# Paired mutations in a three-helix minibinder against a Treponema DNA specificity domain

The target is a type I restriction modification DNA specificity domain-containing protein from Treponema.

Target sequence: MWCRLGEISSELGDGIHGTPEYKQNGSCYFINGNNLSNGKIIIKEETKTVGEEQYRRYKKSLSSKTMFVSINGTLGSIAFYNNEHIILGKSVCYFNLVNERLKYFFYFLLNSQYFQKYAKEVATGSTIKNVSLKAMNSFLIPLPPLFEQQRIVTKIEELFAQLDFITTTLTK

Starting binder sequence: MDYLELAEELVEEAKKHGNKDLLDKVKELILFYGIAEAISYNDPDSEVIPEALEHFYKFREEFR

Predicted starting complex, target first:
């Protein structure tokens, strides 16, 4: 079935349009698009922190159904949510899928040229590219039944494991 | 057409000739073929599918 990302997301949004109140050695990380890498949130030395009051003010409803994608600057970096204590900047799009079992197919879908070509086509700005939330909501998805999604995901993972093994051998 | 089968064939060829840059490109193609499989399940007449096939055959010829 063809559907739009907004139709299979209970919520889709971005983070703060501005700067929160930073706190040195705060408990909560301020996450931007450059913190998303290979399915994970990466905390860097330059990553800013905020206090609990800022967290409570700006936190989003995040869960095991949540995926993140960068939509400003470097487009299409992806992470899952793994219960990090975070607030988001505007360069991070989050969306809560209606079923968490969808996130593995979506991980590969968003990493594919199918999404990357769409993102480049709809991006605005000349120096710093930006994908609007409207464009993200409208992204057209070839969504098969879950059993077919699992078949595709499993096969991709098997083939990537074979290639990763070869890559390890070549670096010896 | 089973695009996952084409992806398997591509990996088998890459095992014979692979280097780091080639293997990274093969990963890109595997992702595209996975999505082509999803597209063909829902819409076998999609214009995306012919492009995937053409890239596969062109890339496969580079291994010969």
């Amino acid at each position: 079935m063809w559907c739009r990302l907004g139709e299979i997301s209970s919520e889709l949004g971005d983070g703060i349009h501005g700067t929160p109140e930073y706190k040195q050695n705060g408990s909560c990380y301020f996450i931007n698009g450059n913190n998303l890498s290979n399915g994970k949130i990466i905390i860097k030395e330059e990553t800013k922190t905020v206090g609990e009051e800022q967290y409570r003010r700006y936190k989003k409803s995040l869960s095991s159904k949540t995926m993140f994608v960068s939509i400003n600057g470097t487009l299409g970096s992806i992470a899952f949510y793994n219960n990090e204590h975070i607030i988001l900047g505007k360069s991070v799009c989050y969306f809560n899928l209606v079923n968490e079992r969808l996130k593995y197919f979506f991980y590969f879908l968003l990493n594919s040229q199918y999404f990357q070509k769409y993102a480049k086509e709809v991006a605005t700005g000349s120096t710093i590219k930006n994908v609007s939330l409207k464009a993200m909501n409208s992204f057209l998805i070839p969504l098969p039944p879950l059993f077919e999604q699992q078949r595709i995901v499993t096969k991709i993972e098997e083939l990537f494991a074979q290639l990763d093994f070869i890559t390890t051998t070549l670096t010896k | 057409m089973d695009y996952l089968e084409l992806a398997e064939e591509l990996v088998e060829e890459a095992k014979k000739h692979g280097n780091k840059d080639l293997l990274d490109k093969v990963k890109e193609l595997i992702l595209f073929y996975g999505i082509a499989e999803a597209i063909s399940y829902n819409d076998p007449d999609s214009e995306v599918i012919p492009e995937a096939l053409e890239h596969f055959y062109k890339f496969r010829e580079e291994f010969r």

Nothing here was measured in a binding experiment: the structures and the outcomes alike are computed by structure prediction.

## L to V at position 23 and N to V at position 42

Both mutations fall in the binder's second helix. In the starting design, L23 packs against I166 and T167 of the target. Near the helix's end, the N42 side chain hydrogen-bonds to the backbone of the target's M1 and rests against that residue.

The predicted entry for this double mutant lists its effect on binding as favorable, and it becomes the best design so far. V23 now meets the target's L163, while V42 gives up the hydrogen bond and packs on M1, W2, P142 and P144. A likely reason is that a nonpolar side chain suits this largely nonpolar patch better than an amide, though the two mutations are not separated.

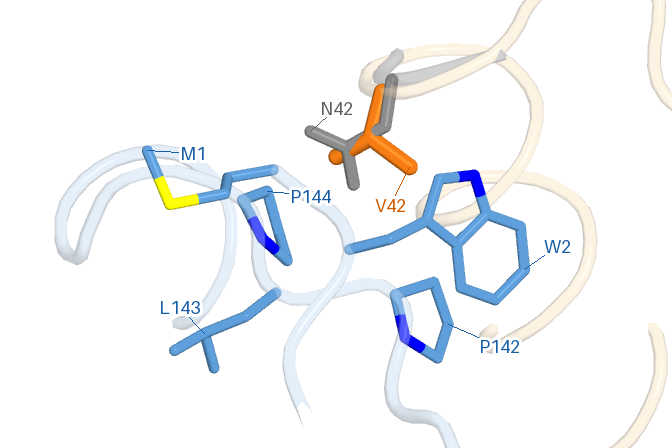
Close-up of N to V at position 42, with the old side chain in gray, the new one in orange and target residues M1, W2, P142, L143 and P144 in blue. These views use one predicted model apiece and draw its polar contacts as dashes; the discussion ignores those that don't recur across predictions.

## I to M at position 35 and V to T at position 42

I35 lies in the middle of helix 2 and packs on the target's F105, L109 and Y114. V42 covers M1, W2, P142 and P144. Methionine is longer and more flexible than isoleucine; threonine is close to valine in size but carries a hydroxyl.

For the binder in complex with the target, this mutant is predicted to be an affinity-reducing change, so V42 and I35 stay. M35 reaches the same three target residues as before. T42 keeps M1 and W2 but loses both prolines, and the neighboring D43 loses its hydrogen bond to W2. The hydroxyl may be poorly suited to the nonpolar patch, but a cost from M35 cannot be excluded.

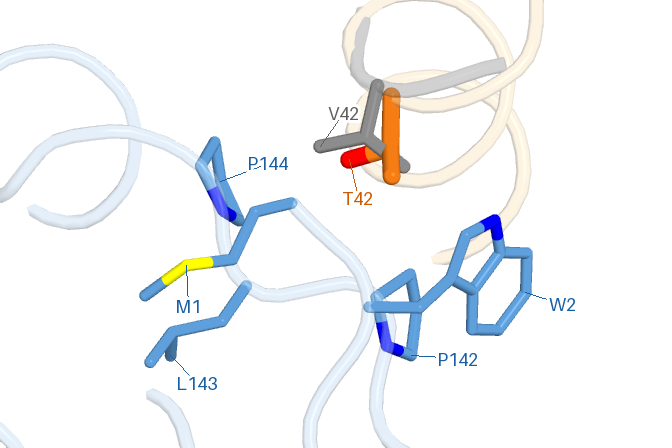
Close-up of V to T at position 42, with target residues M1, W2, P142, L143 and P144.

## D to E at position 2 and E to D at position 8

These two mutations exchange one acid for another. D2, in the loop before helix 1, comes only marginally near the target's R151. E8, in helix 1, packs on K155 and forms a salt bridge with it.

The effect of the pair on binding is predicted to be neutral, and the best design so far is unchanged. E2 has no lasting contact with the target. D8 loses the packing on K155 but retains the salt bridge, probably because the negative charge is still there on a shorter side chain.

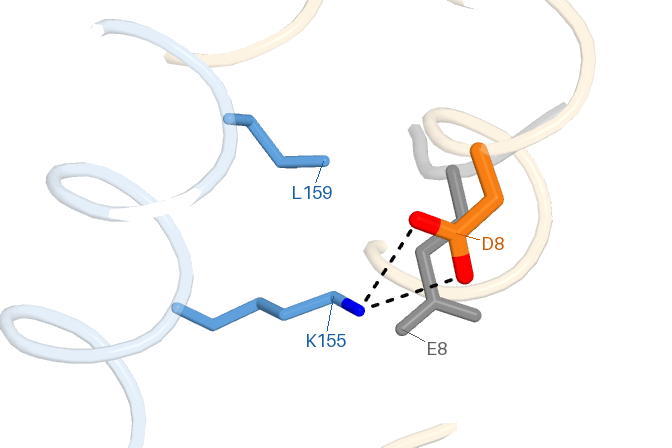
Close-up of E to D at position 8, with target residues K155 and L159.

## V to E at position 11 and A to I at position 14

Both residues belong to helix 1. V11 packs on the target's L159, Q162 and L163, whereas A14 only grazes L163 and I166. One mutation puts a charge where a nonpolar side chain was; the other enlarges a nonpolar side chain nearby.

Under this double mutant, interaction with the target is predicted to be unaffected, and neither mutation is carried forward. E11 packs on L163 and I166, and I14 stays at the margin, near L163, I166 and L170. The binder's Y3 and L4 gain packing on L159, while E8 loses K155 and K15 loses its hydrogen bond to Q162. These gains and losses may offset each other.

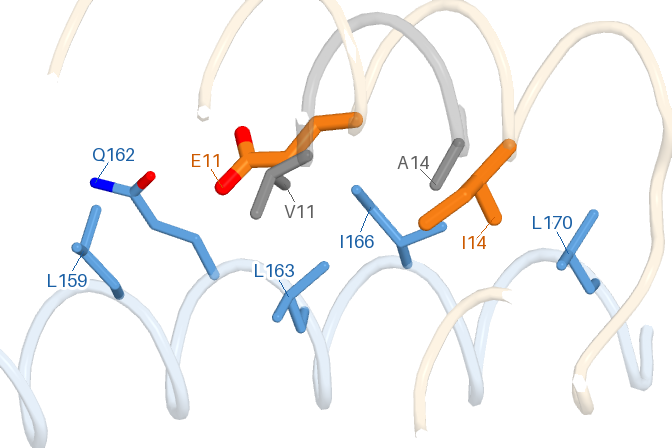
Close-up of V to E at position 11 and A to I at position 14, the old binder laid onto the new pose, with target residues L159, Q162, L163, I166 and L170.

## E to Y at position 37 and V to A at position 42

E37, on helix 2, forms a salt bridge with the target's R151 and packs on I152, but it also lies close to E148, which has the same charge. V42 again covers M1, W2, P142 and P144. Tyrosine removes the charge at 37, and alanine trims the nonpolar side chain at 42.

The modelled entry for this mutant lists its effect on binding as unfavorable, and the best design so far stands. Y37 hydrogen-bonds to both E148 and R151 and still packs on I152. A42 loses P144, D43 loses its hydrogen bond to W2, and E51 loses a salt bridge with K117. The smaller side chain at 42 probably covers the patch less well, although the loss of charge at 37 may also matter.

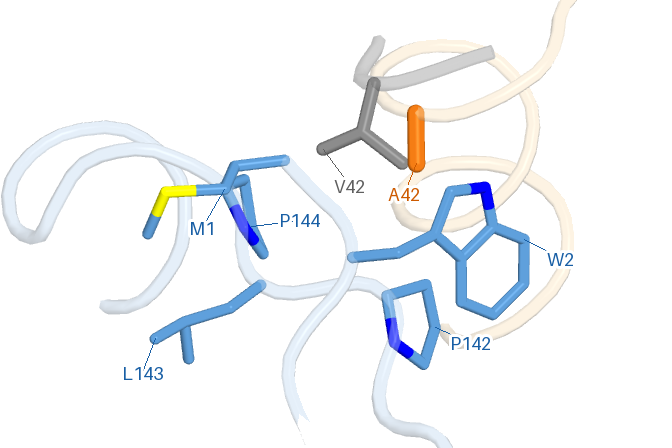
Close-up of V to A at position 42, with target residues M1, W2, P142, L143 and P144.

## I to T at position 35 and I to P at position 39

These residues sit one turn apart on helix 2. I35 packs on the target's F105, L109 and Y114; I39 packs on W2, Y114 and P142.

For the binder in complex with the target, this mutant is predicted to be a strongly affinity-reducing change, and it is not kept. T35 packs on F105, F108 and L109, and P39 keeps W2 and P142, so neither position loses Y114 without some contact remaining. F32 picks up Q113 and Y114, but E37 loses its salt bridge with R151. Proline lacks the backbone hydrogen that helices use, so it may disturb helix 2; threonine's polarity could add to the cost.

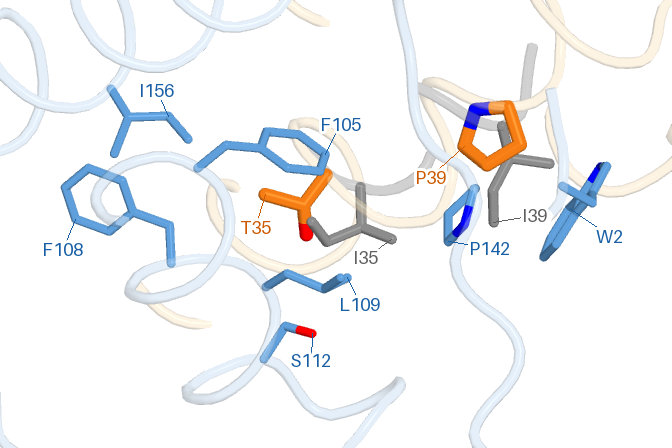
Close-up of I to T at position 35 and I to P at position 39, with target residues W2, F105, F108, L109, S112, P142 and I156.

## E to L at position 8 and A to L at position 14

Here two helix 1 positions both become leucine. E8 packs on the target's K155 and forms a salt bridge with it, while A14 lies at the fringe, near L163 and I166.

The effect of this mutant on binding is predicted to be neutral, leaving the best design so far in place. L8 exchanges K155 for packing on L159, and L14 remains marginal, near L163 alone. K20 gains packing on L170 and E37 on R151, while V23 loses L163. New nonpolar contact at L159 may make up for the lost salt bridge.

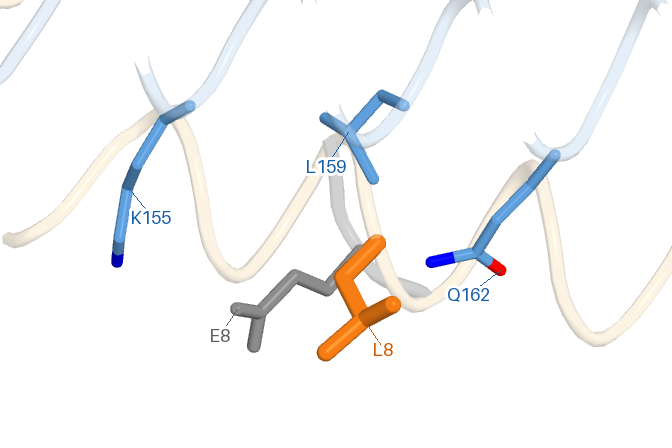
Close-up of E to L at position 8, with target residues K155, L159 and Q162.

## K to A at position 15 and I to W at position 30

K15, in helix 1, hydrogen-bonds to the target's Q162 and packs on Q162 and I166. I30, in helix 2, packs on I156, L159 and F160. One side chain is cut back and the other becomes a large aromatic.

Under this mutant, interaction with the target is predicted to be unaffected, and both original residues are retained. A15 still packs on I166. The W30 side chain hydrogen-bonds to the backbone of K155 and packs on K155, I156, L159 and F160. E37 gains a salt bridge with K155, whereas L4 and E8 lose their contacts with that lysine. The added aromatic contact may be balanced by these losses.

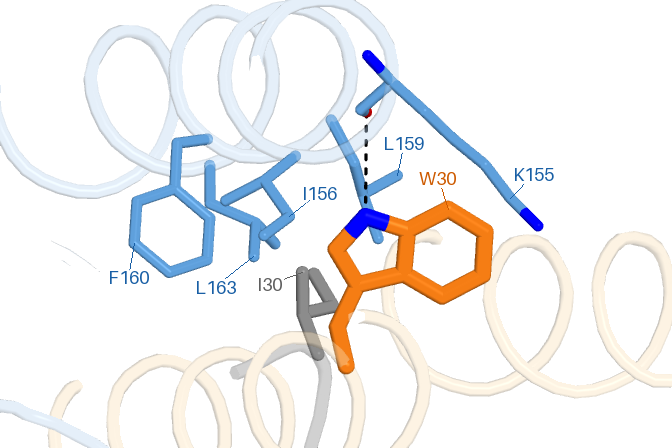
Close-up of I to W at position 30, with target residues K155, I156, L159, F160 and L163.

## L to F at position 4 and E to T at position 51

L4, near the start of helix 1, packs on the target's I152 and K155. E51, in helix 3, forms a salt bridge with K117. The first mutation brings in an aromatic ring; the second removes a charge.

The computed entry for this mutant lists its effect on binding as null, and the best design so far does not change. F4 keeps I152 and K155 and adds I156, while T51 has no lasting contact with the target. K20 also gains packing on T167. The extra nonpolar contact may compensate for the missing salt bridge.

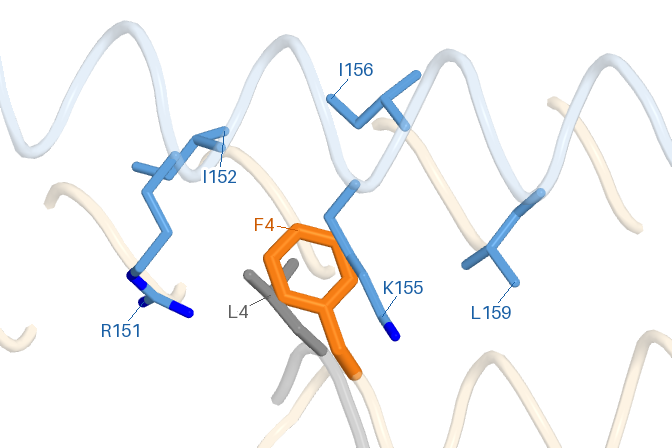
Close-up of L to F at position 4, with target residues R151, I152, K155, I156 and L159.

## I to M at position 30 and E to D at position 37

Both positions are on helix 2. I30 packs on the target's I156, L159 and F160. E37 bridges to R151 and packs on I152, with E148 uncomfortably near.

For the binder in complex with the target, this mutant is predicted to be an affinity-reducing change, and neither mutation is adopted. M30 trades I156 for L163 and keeps L159 and F160. D37 preserves both the salt bridge and the packing on I152. Most contacts survive, so they do not clearly explain the drop or show which mutation causes it.

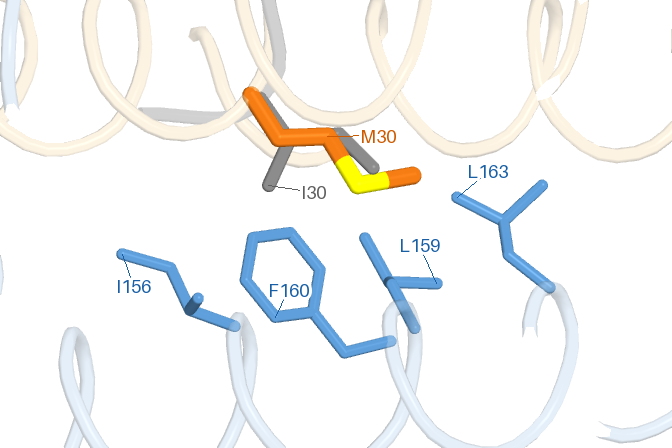
Close-up of I to M at position 30, with target residues I156, L159, F160 and L163.

## E to L at position 8 and G to H at position 34

E8 again contributes packing and a salt bridge at the target's K155. G34, on helix 2, has no side chain beyond a hydrogen and only skims I152 and I156.

The effect of this mutant on binding is predicted to be neutral, so E8 and G34 remain. L8 now makes only slight contact with Q162, while H34 packs on K155 and I156. I35 gains S112, but L4 loses K155, V11 loses L159, and K15 loses its hydrogen bond to Q162. The new histidine contacts may simply replace those given up in helix 1.

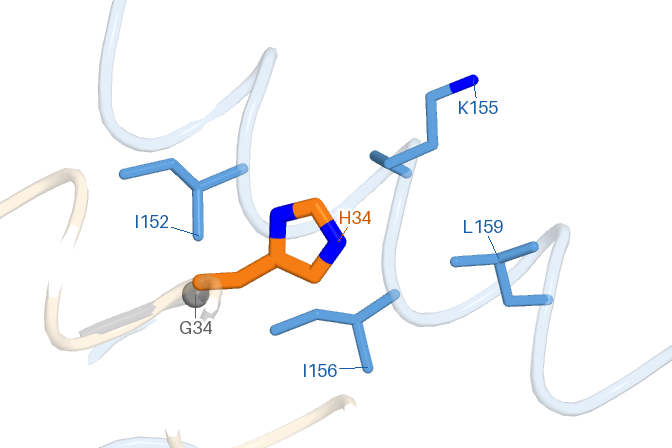
Close-up of G to H at position 34, with target residues I152, K155, I156 and L159.

## F to M at position 32 and A to L at position 38

F32 and A38 are both in helix 2. F32 makes only slight contact with the target's Q113, while the small A38 packs on F105, P142 and P144.

Under this mutant, interaction with the target is predicted to be strongly disfavoured, and the best design so far is retained. M32 packs on Q113. L38 keeps F105 and P144 but exchanges P142 for I152. I35 gains S112 and V48 gains Y114, so a shortage of contacts does not explain the result. Leucine's greater bulk may fit badly where alanine sat, but the loss of the aromatic ring at 32 is not ruled out.

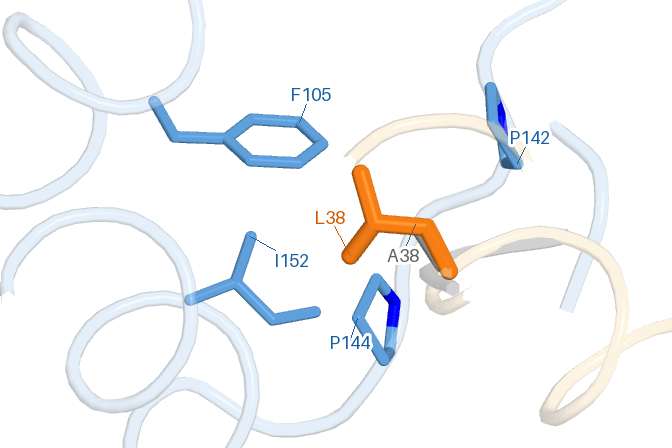
Close-up of A to L at position 38, with target residues F105, P142, P144 and I152.

## Y to L at position 33 and I to V at position 35

Y33, in helix 2, has no lasting contact with the target. I35, two residues on, packs on F105, L109 and Y114. Valine has one carbon fewer than isoleucine and is just as nonpolar.

The predicted entry for this mutant lists its effect on binding as strongly favorable, and it becomes the best design so far. L33 still does not touch the target, and V35 keeps L109 and Y114 but not F105. F32 now packs on Q113 and Y114, and L4 adds I156. E37 is no longer crowded by E148, while A38 loses P142 and I39 loses Y114. A compact nonpolar side chain at 35 may suit this site, though any share owed to L33, which would have to act indirectly, is unresolved.

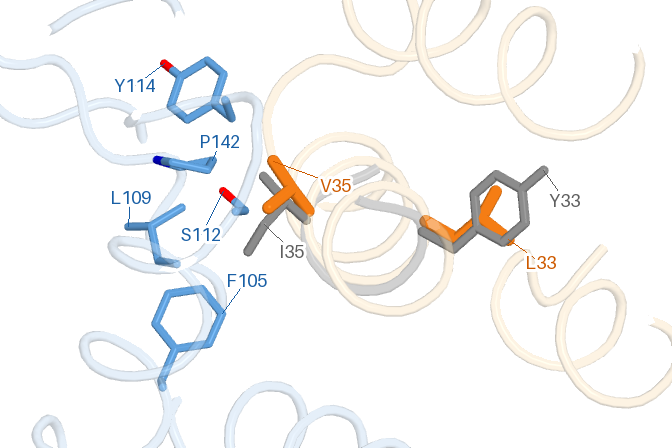
Close-up of Y to L at position 33 and I to V at position 35, with target residues F105, L109, S112, Y114 and P142.

## V to I at position 48 and H to K at position 55

Both mutations are in helix 3. V48 packs on the target's Y114, and H55 hydrogen-bonds to Q113.

For the binder in complex with the target, this mutant is predicted to be an affinity-neutral change, and it is not carried forward. I48 still packs on Y114 and K55 still hydrogen-bonds to Q113; the one recorded loss is E28's packing on Q113. Both replacements probably preserve the chemistry that matters, one nonpolar and one polar.

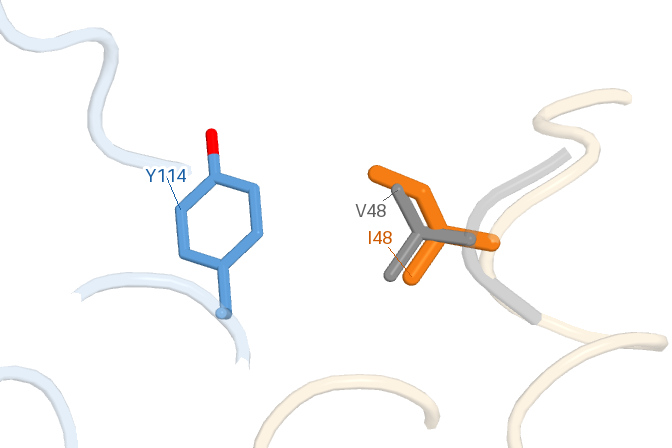
Close-up of V to I at position 48, with target residue Y114.

## E to D at position 28 and I to V at position 39

E28, on helix 2, hydrogen-bonds to the target's Q113 and packs on it. I39, farther along, packs on W2 and P142.

The effect of this mutant on binding is predicted to be neutral, and the best design so far stands. D28 is left with only slight contact with Q113, likely because its side chain is shorter. V39 keeps both W2 and P142, and A38 regains P142.

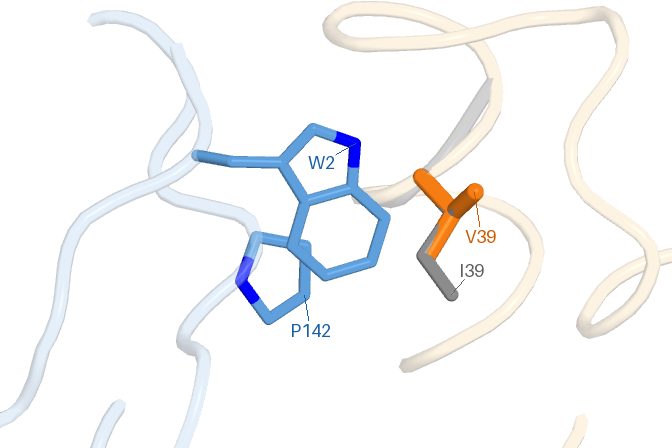
Close-up of I to V at position 39, with target residues W2 and P142.

## V to A at position 26 and E to D at position 28

Both mutations shorten side chains in helix 2. V26 packs on the target's L163, and E28 has its hydrogen bond and packing at Q113.

Under this mutant, interaction with the target is predicted to be unaffected, and V26 and E28 are kept. A26 still packs on L163, while D28 once more makes only slight contact with Q113. The small nonpolar side chain at 26 is apparently enough to maintain its contact.

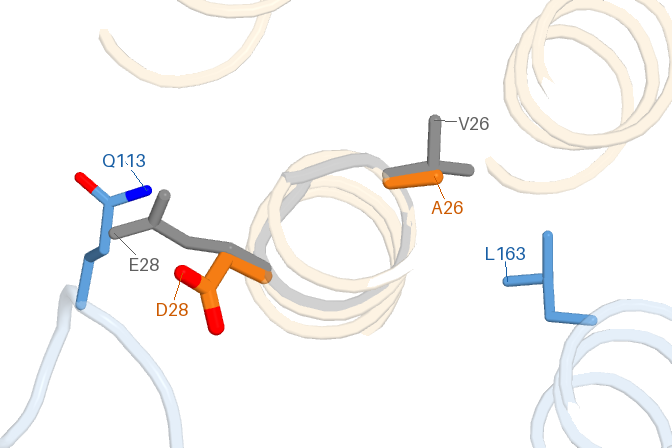
Close-up of V to A at position 26 and E to D at position 28, with target residues Q113 and L163.

## K to L at position 20 and K to R at position 27

K20, at the start of helix 2, only brushes the target's T167 and L170. K27 packs on F160 and L163 and forms a salt bridge with D164.

The modelled entry for this mutant lists its effect on binding as null, and neither mutation is adopted. L20 packs on T167, L170 and T171. R27 reproduces all of K27's contacts, as expected when one positive charge replaces another. E28 loses its packing on Q113. The extra contacts at 20 bring no predicted gain.

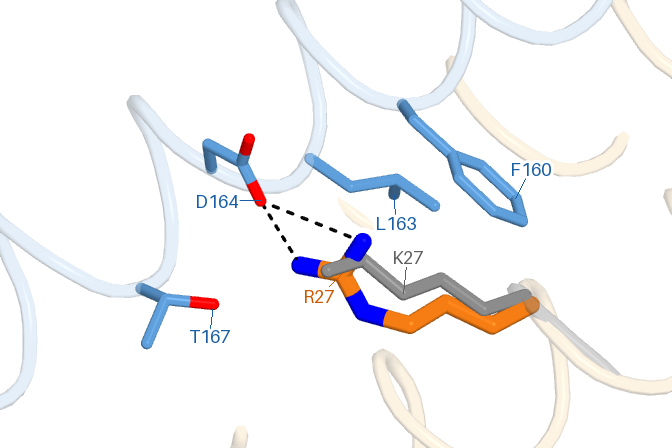
Close-up of K to R at position 27, with target residues F160, L163, D164 and T167.

## D to I at position 43 and S to M at position 46

These residues lie in the loop between helices 2 and 3. D43 hydrogen-bonds to the target's W2 and packs on it; S46 is only peripheral to the same residue.

For the binder in complex with the target, this mutant is predicted to be a strongly affinity-reducing change, and it is not kept. I43 still packs on W2 but cannot replace the hydrogen bond with its side chain, and M46 has no lasting contact. Farther away, D2 loses a salt bridge with R151, L4 loses I156, and V48 loses Y114. The loss of D43's polar group is a plausible cause, but the effect of M46 is not isolated.

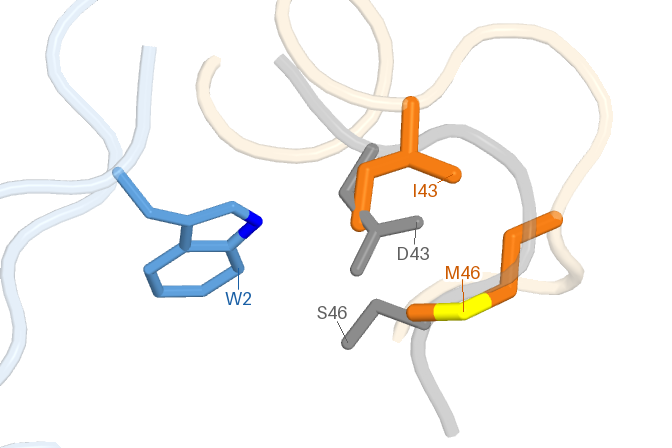
Close-up of D to I at position 43 and S to M at position 46, with target residue W2.

## The overall best design

The overall best design is the mutant with L33 and V35, which also carries V23 and V42. It is predicted to be far better than the starting design.

Final binder sequence: MDYLELAEELVEEAKKHGNKDLVDKVKELILFLGVAEAISYVDPDSEVIPEALEHFYKFREEFR

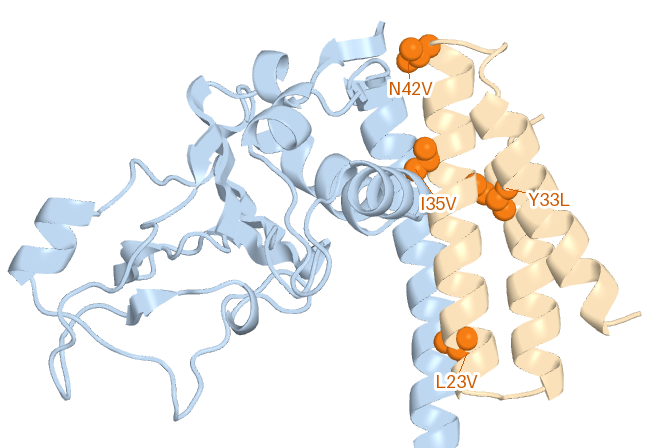
The whole final complex, with the target in pale blue, the binder in pale orange, and the side chains that differ from the start as orange spheres.

## What this target wants from a binder

The predictions favor a second helix that presents a mostly nonpolar face to the target. At its far end, position 42 faces M1, W2, P142 and P144, where valine does best; mutants with asparagine, threonine or alanine there rank lower, always alongside another mutation. At position 35, beside L109 and Y114, compact and nonpolar valine is favored, with the caveat that it arrives together with L33. Position 39 tolerates isoleucine or valine, while proline belongs to a strongly disfavoured pair. Position 38 is best left as alanine, and position 30 accepts isoleucine or tryptophan.

Polar groups have their place at the edges. D43, beside W2, appears worth keeping, and E37 is the safer choice near R151, since the mutants with tyrosine or aspartate there both fare worse. Neither position is tested alone.

Other contacts look more replaceable. The salt bridges from E8 to K155 and from E51 to K117 can be lost without a predicted penalty in the pairs tried, as can E28's hydrogen bond to Q113. Helix 1 tolerates many changes, and extra contacts there or at position 20 bring no predicted gain.

The predictions therefore advise against polar or undersized side chains at 42, proline within helix 2, added bulk at 38, and loss of the acid at 43. They also suggest that the number of contacts is a poor guide by itself: the chemistry and fit of each side chain matter more.